# Reading the interface between a minibinder and DinB

The target is the damage-inducible protein DinB from Archaea, possibly one domain of it: MSLLLRMGQYTLWADERIWEVVQTLTDEEFSQTCDEKSGCIRDRYLHMAQGHSQLYHRWINENSEKKELESLSRDGLFSFLHHCNGLIMDLIQGNGFDAAKIPFSSGEILLTMEEMVFNIINHATYHRAQIVLLLRQLGKSVNATDYVPYLIEINNCQ

The starting design is an 86-residue minibinder: MSSSSALASTPRGRAILRREYRLYFRRKLRGTANYTAEVLGLSPEDRARLLAAARRLAEELTDRATRGEKVFAVREFERMARKVLA

Folding the sequences together gives this model.
Amino acid sequence: MSLLLRMGQYTLWADERIWEVVQTLTDEEFSQTCDEKSGCIRDRYLHMAQGHSQLYHRWINENSEKKELESLSRDGLFSFLHHCNGLIMDLIQGNGFDAAKIPFSSGEILLTMEEMVFNIINHATYHRAQIVLLLRQLGKSVNATDYVPYLIEINNCQ
Amino acid sequence: MSSSSALASTPRGRAILRREYRLYFRRKLRGTANYTAEVLGLSPEDRARLLAAARRLAEELTDRATRGEKVFAVREFERMARKVLA
Repeated sequence: MSLLLRMGQYTLWADERIWEVVQTLTDEEFSQTCDEKSGCIRDRYLHMAQGHSQLYHRWINENSEKKELESLSRDGLFSFLHHCNGLIMDLIQGNGFDAAKIPFSSGEILLTMEEMVFNIINHATYHRAQIVLLLRQLGKSVNATDYVPYLIEINNCQ
Repeated sequence: MSSSSALASTPRGRAILRREYRLYFRRKLRGTANYTAEVLGLSPEDRARLLAAARRLAEELTDRATRGEKVFAVREFERMARKVLA
């Protein structure tokens, strides 16, 4: 197992631990703006889903199916993130490591497949931290989602 | 070998890898099945059949990955789902 494969498995585990709390929210709590700068938990999920989908489809340089992610249910947004994770993980298992030009607002950047996957994983970690803070503002408790707790869990085997 | 190959060289390392693969595939295929059920608007019966098949596939993929096989979870899921929902 490569480190990158393990990191992708970790990020799914962390996403699920946060989801265990997020799925218990009322619809009002899920869409509640804590302040104008913080946004809401739904905004964090939507941003991650849009970023993951756009980056993956641009990497494979195929016609991307337009997805009305804003019309998905809360469960649908979470399940879409899981779907995108799986497509990226299958790419890591199967194919080469050629670089691709990925358009961004500031122009194109040259990325390897490994860098694309690292960016997606690191970006998810960034947004999970924001979700944890928003959940705490709503008075919710969240189990630890950092990498060391994950290592402890997978080491708890006999 | 890669950095994770040191884990595979010991009985404890292999046990850790097996636990990690099992945790991943169970979560992964359940999420993929839920996504598929929502996108396709599956009946409760078809959703339940798909979830049950996904759980069996997760056990199979865990065993294969633990033996060192490269595993393509989404491709394997799509193949299974076509048979289940046919």

The site is mostly helical and takes in DinB's N-terminal region, the stretch from Lys67 to Gln93, and the C-terminal end from Tyr150. The binder lays its helix 2 across this surface, while the start of its helix 4 meets DinB's Asp90.

All structures and binding changes here are predicted by a computational model, not observed. Each step is compared with the reference, meaning the best design so far. Substitutions are always in the binder.

## Step 1: Thr32 to Ser

Thr32, in helix 2, has no steady contact with DinB. What does removing its methyl group do?

Prediction: The substitution is predicted to be beneficial, and this variant becomes the reference. Ser32 only grazes DinB's His82, and the binder's Arg27 loses its salt bridge to the target's Glu16, so the contacts do not explain the gain.

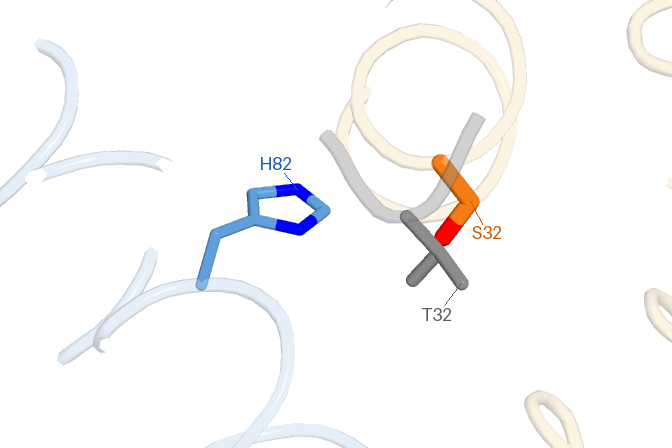
Thr32 to Ser near DinB's His82, with the old side chain gray, the new one orange and target residues blue. Only one of the repeated predictions is pictured each time, with dashes for its possible hydrogen bonds; the text goes by what most predictions agree on, which may be fewer bonds.

## Step 2: Leu7 to Phe, Ile16 to Ser, Glu20 to Leu

Leu7, in helix 1, brushes DinB's Arg6. In helix 2, Ile16 rests against the target's Ile154, Asn155 and Cys157, while Glu20 forms a salt bridge with Arg6 and hydrogen bonds with Gln9 and Tyr150. How do the three substitutions fare?

Prediction: Computed binding goes down, and the reference stands. Phe7 reaches DinB's Gln158, but Ser16 hardly touches the target and Leu20 only lies against Gln9. Losing the polar network of Glu20 and the packing of Ile16 probably both matter, though their effects cannot be separated.

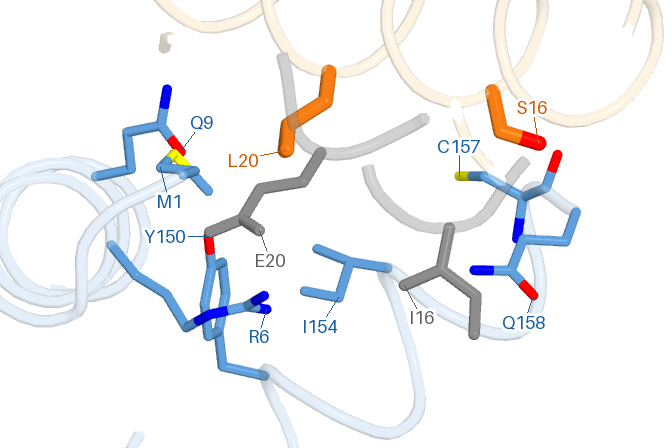
Glu20 to Leu and Ile16 to Ser, with DinB's Arg6, Gln9, Tyr150 and Ile154.

## Step 3: Ser3 to Ala

Ser3, in the binder's N-terminal loop, lightly touches DinB's Met1. Does its hydroxyl matter?

Prediction: The change is predicted to be neutral and is not kept. Ala3 has no steady target contact, which suggests that the original touch contributes little.

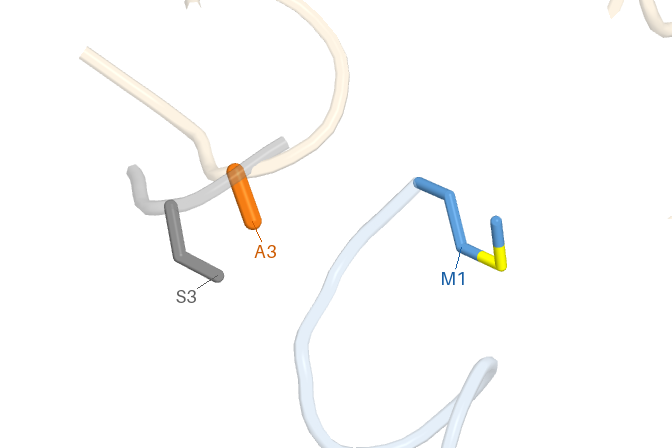
Ser3 to Ala beside DinB's Met1.

## Step 4: Leu17 to Phe

Leu17, in helix 2, skims DinB's Met1 and Arg6. What happens with an aromatic ring here?

Prediction: Computed binding stays about level, so Leu17 remains. Phe17 skims the same residues, and the position seems too peripheral for the ring to add useful packing.

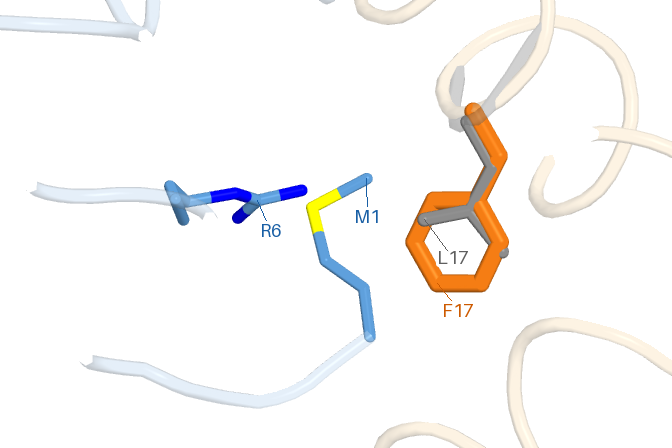
Leu17 to Phe near DinB's Met1 and Arg6.

## Step 5: Tyr21 to Glu, Phe72 to Arg

Tyr21, in helix 2, lies against DinB's Met1. Phe72, in the loop before helix 4, covers the target's Asp90, Gln93 and Gly94. What follows when both rings become charged side chains?

Prediction: The pair is predicted to be strongly deleterious and is dropped. The model cannot place the binder reliably, so no new contacts can be read. Either new charge might be responsible.

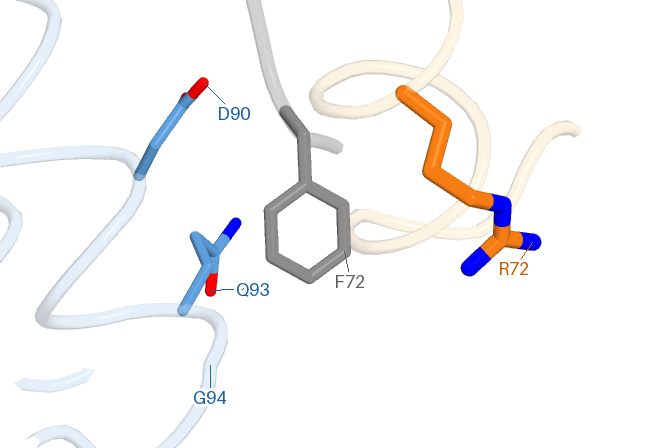
Phe72 to Arg, overlaid on the earlier design's pose, with DinB's Asp90, Gln93 and Gly94.

## Step 6: Ile16 to Glu, Arg27 to Lys

Ile16 contacts DinB's Ile154, Asn155 and Cys157, and Arg27, further along helix 2, leans on the target's Glu16. How does this pair compare?

Prediction: Computed binding falls sharply, and the reference is unchanged. No dependable binding mode emerges. Lysine preserves the charge at 27, so a carboxylate beside DinB's nonpolar Ile154 is the likelier cause, although it is not tested alone.

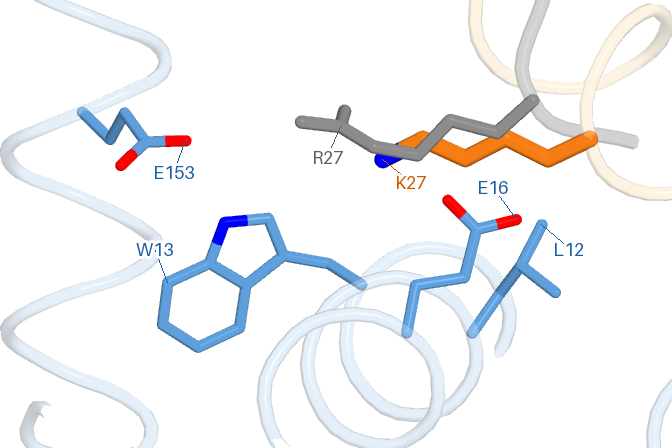
Arg27 to Lys, with DinB's Leu12, Trp13, Glu16 and Glu153.

## Step 7: Leu23 to Arg

Leu23, in helix 2, sits against DinB's Glu153. What does a positive charge do next to this acidic residue?

Prediction: It is predicted to diminish binding greatly, so Leu23 stays. A salt bridge might seem possible, but the model finds no trustworthy arrangement of the complex. The position may need compact, nonpolar packing more than an opposite charge.

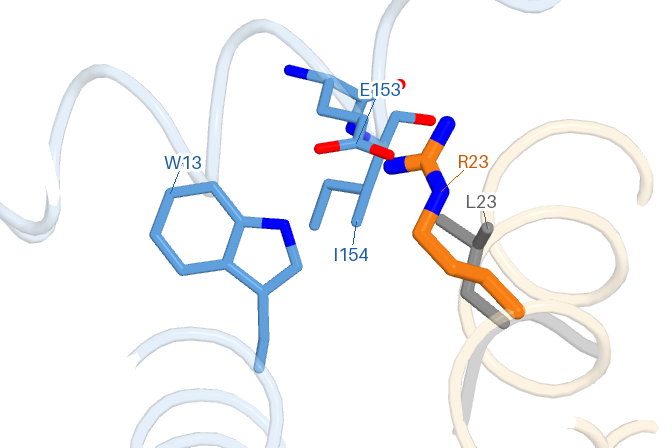
Leu23 to Arg, overlaid on the earlier design's pose, with DinB's Trp13, Glu153 and Ile154.

## Step 8: Ala15 to Thr, Tyr21 to Asp

In helix 2, Ala15 just reaches DinB's Cys157 and Tyr21 rests on its Met1. What is the effect of changing both?

Prediction: The combination is predicted to be highly deleterious and is discarded. Neither new residue holds a target contact, and the binder shifts, bringing its Glu20 close to the like-charged Glu153 of DinB. Together with step 5, this casts suspicion on an acid at 21, without isolating it.

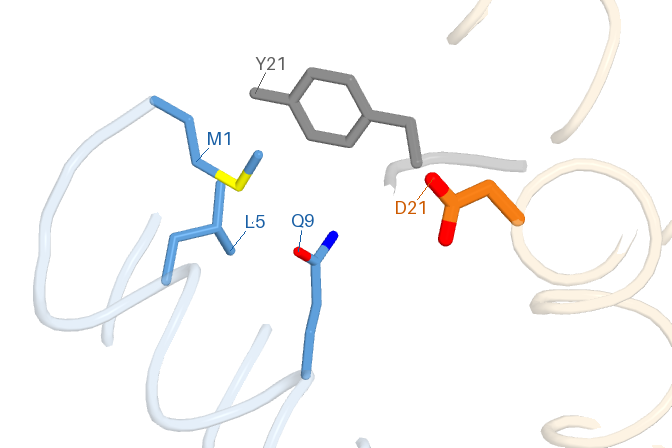
Tyr21 to Asp, with DinB's Met1, Leu5 and Gln9.

## Step 9: Arg27 to Gly, Lys28 to Val, Phe72 to Pro

Arg27 touches DinB's Glu16. Its neighbor Lys28 lies along the target's Leu12 and Gly86 and hydrogen-bonds to His82, while Phe72 covers Asp90, Gln93 and Gly94. What comes of shrinking all three?

Prediction: The set is predicted to boost binding and becomes the reference. The Gly27 backbone hydrogen-bonds to DinB's His82, Val28 retains the packing against Leu12 and Gly86, and Pro72 makes only light contact. Further along, the binder's Ser32 gains a hydrogen bond to the target's His83, and its Tyr35 and Glu38 meet the target's Leu72. Shorter side chains may let helix 2 settle closer, but no single substitution can take the credit.

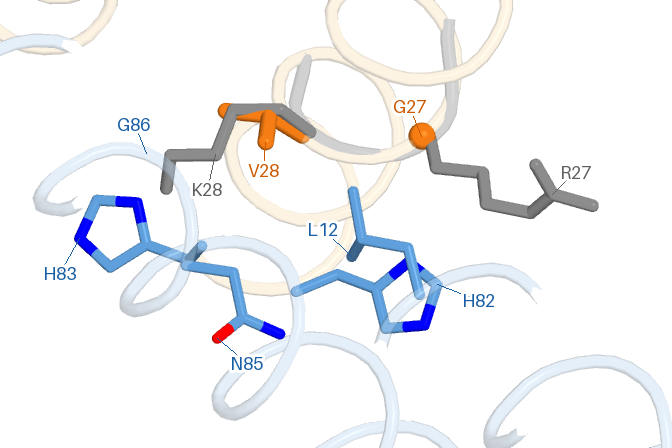
Lys28 to Val and Arg27 to Gly, with the old binder overlaid on the new pose beside DinB's Leu12, His82 and Gly86.

## Step 10: Arg19 to Glu

Arg19, in helix 2, lies against DinB's Ile154 and Cys157. Does reversing its charge matter?

Prediction: Computed binding is essentially unchanged, and Arg19 is retained. Glu19 touches the same residues, suggesting that the side chain's carbon stem counts for more than its charged tip.

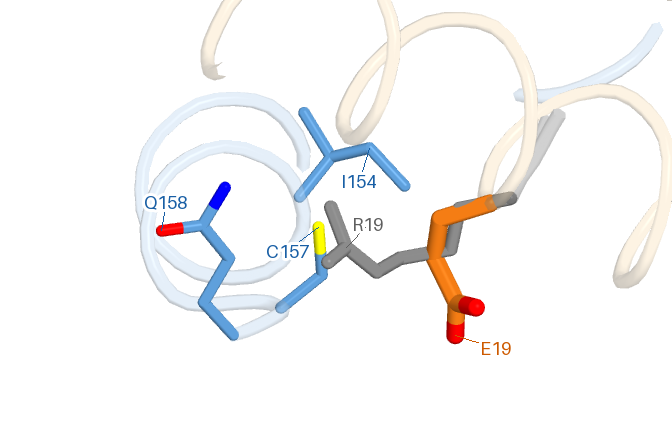
Arg19 to Glu, with DinB's Ile154, Cys157 and Gln158.

## Step 11: Ser32 to Leu

Ser32 now touches DinB's His83 and hydrogen-bonds to it. How does a nonpolar side chain compare?

Prediction: The swap is predicted to be neutral, so Ser32 stays. Leu32 contacts His83 without the hydrogen bond. Gains elsewhere, such as a bond from the binder's Tyr24 to DinB's Asn85, may offset this and the lost Gly27 backbone bond.

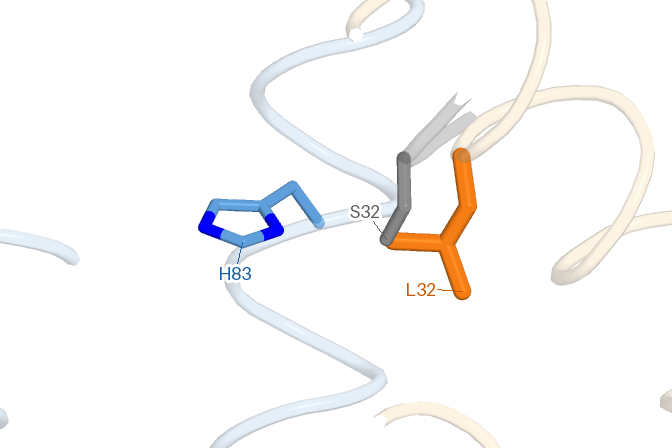
Ser32 to Leu beside DinB's His83.

## Step 12: Val28 to Asp, Arg75 to Asn

Val28 fits against DinB's Leu12 and Gly86, while Arg75, in helix 4, brushes its Asp90 and Asn95. How do these substitutions fare together?

Prediction: Computed binding drops steeply, and neither is adopted. The binder's placement becomes uncertain. Burying a short carboxylate on a nonpolar patch is a plausible cause, though removing a positive charge near DinB's Asp90 could contribute.

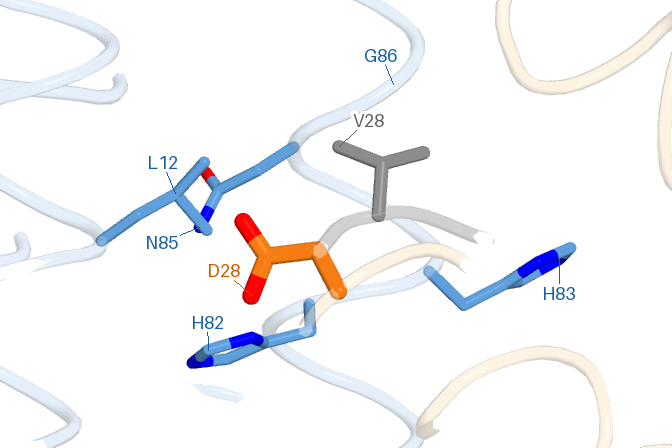
Val28 to Asp, overlaid on the earlier design's pose, with DinB's Leu12, His82 and Gly86.

## Step 13: Ser32 to His

Ser32 hydrogen-bonds to DinB's His83. What happens when a polar ring takes its place?

Prediction: Histidine is predicted to diminish binding, and the reference holds. His32 still touches and hydrogen-bonds to His83. The Gly27 backbone bond disappears, but it also does so with leucine, so the contacts leave the decline unexplained.

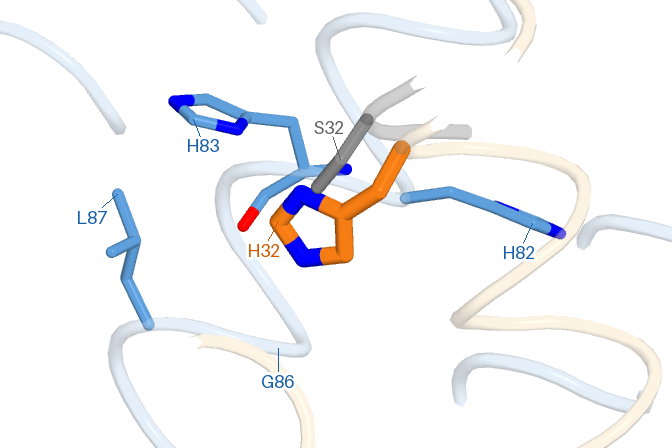
Ser32 to His, with DinB's His82, His83, Gly86 and Leu87.

## Step 14: Glu38 to Thr, Val71 to Thr

Glu38, in helix 2, rests on DinB's Leu72 and hydrogen-bonds to Ser73 and to the backbone of Ser73 and Gly76. The backbone of the binder's loop residue Val71 bonds to the target's Gln93. What does threonine do at both positions?

Prediction: The pair is predicted to be severely deleterious and is set aside. The model gives no reliable pose. Threonine is probably too short to replace the hydrogen bonds of Glu38, whereas a backbone bond at 71 could survive, though neither change is tested separately.

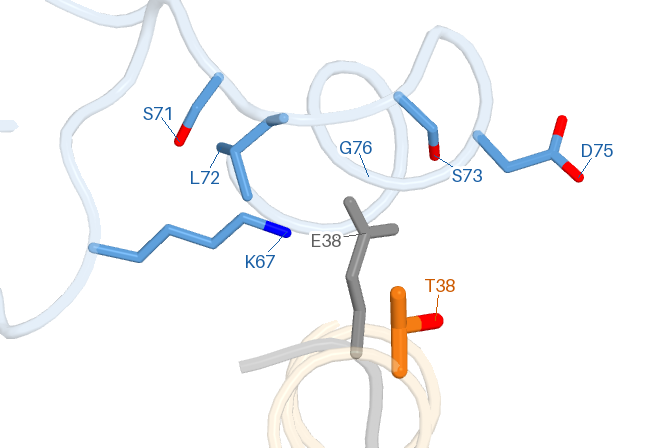
Glu38 to Thr, overlaid on the earlier design's pose, with DinB's Leu72, Ser73 and Gly76.

## Step 15: Ile16 to Val, Tyr21 to Asn

Ile16 contacts DinB's Ile154 and Asn155, and Tyr21 now only grazes its Leu5. What is the effect of smaller residues at both?

Prediction: Computed binding goes up, making this the reference. Val16 preserves the packing, Asn21 hydrogen-bonds to DinB's Gln9, and the binder's Glu20 also settles against Gln9. A neutral amide may suit this spot better than the acids tried earlier, but valine could share the credit.

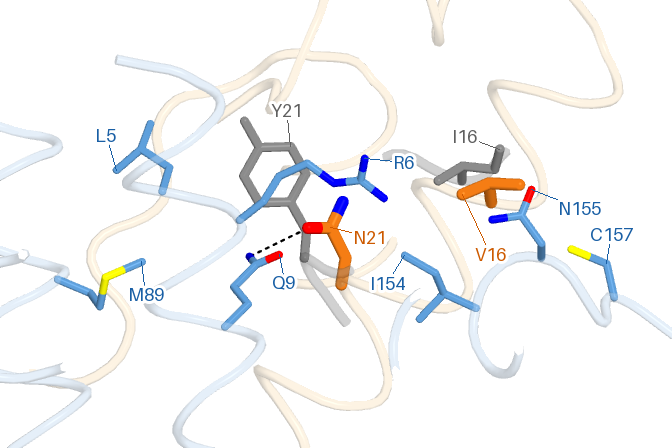
Ile16 to Val and Tyr21 to Asn, with DinB's Leu5, Gln9, Ile154 and Asn155.

## Step 16: Ser4 to Leu, Tyr24 to Leu, Val74 to Arg

Ser4, in the N-terminal loop, brushes DinB's Ser2. Tyr24, in helix 2, covers the target's Gln9, Leu12 and Met89. Val74, in helix 4, sits on Gly86 and Leu87, with its backbone bonded to Asp90. How does this trio fare?

Prediction: It is predicted to diminish binding substantially and is not carried forward. Leu4 has no steady contact, Leu24 keeps the tyrosine's partners, and Arg74 loses touch with DinB's Gly86. The binder's Glu20 also stops packing against the target's Arg6 and Gln9. A poorer fit at 24 or 74 could be responsible.

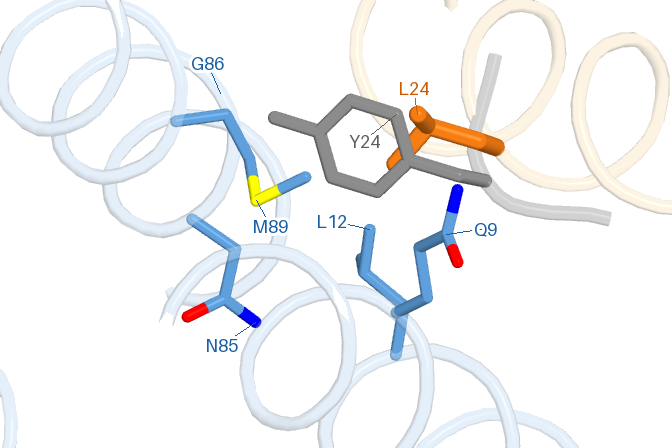
Tyr24 to Leu, with DinB's Gln9, Leu12 and Met89.

## The resulting design

The best design comes from step 15 and carries Ile16 to Val, Tyr21 to Asn, Arg27 to Gly, Lys28 to Val, Thr32 to Ser and Phe72 to Pro. Its computed binding is far better than at the start, and its interface is modelled with confidence.

Its sequence is: MSSSSALASTPRGRAVLRRENRLYFRGVLRGSANYTAEVLGLSPEDRARLLAAARRLAEELTDRATRGEKVPAVREFERMARKVLA

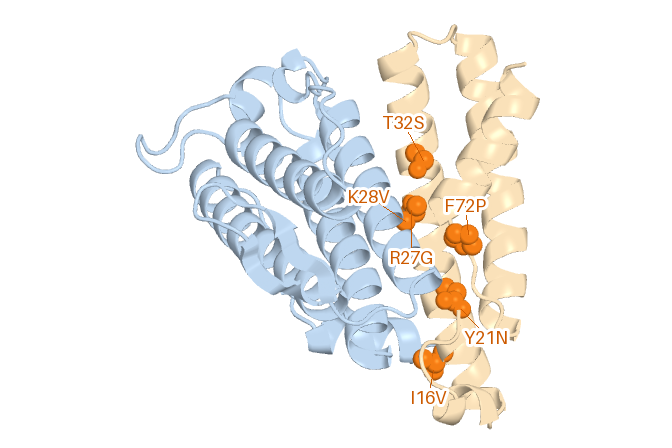
The final complex, with DinB pale blue, the binder pale orange and side chains that differ from the start as orange spheres.

## What DinB wants from a binder

The predictions favor nonpolar packing along helix 2: valine at 16 against DinB's Ile154, leucine at 23, and valine at 28 against Leu12 and Gly86, with glycine at 27. The binder's Tyr24 covers the target's Leu12 and Met89, and its Tyr35 covers Leu72, Phe80 and His83.

The favored polar anchors are the binder's Glu20 with DinB's Arg6 and Tyr150, Asn21 with Gln9, Ser32 with His83, and Glu38 with Ser73 and Gly76. The backbone at the start of helix 4 bonds to the target's Asp90, with the binder's Val74 packed alongside. Binder positions 3, 17 and 19 tolerate the changes tried.

The clearest things to avoid are arginine at 23 and, less severely, histidine at 32, while threonine there also trails serine. On evidence from combined substitutions only, the predictions also disfavor acids at 16, 21 and 28, arginine at 72 or 74, and replacing Glu20, Tyr24 or Glu38.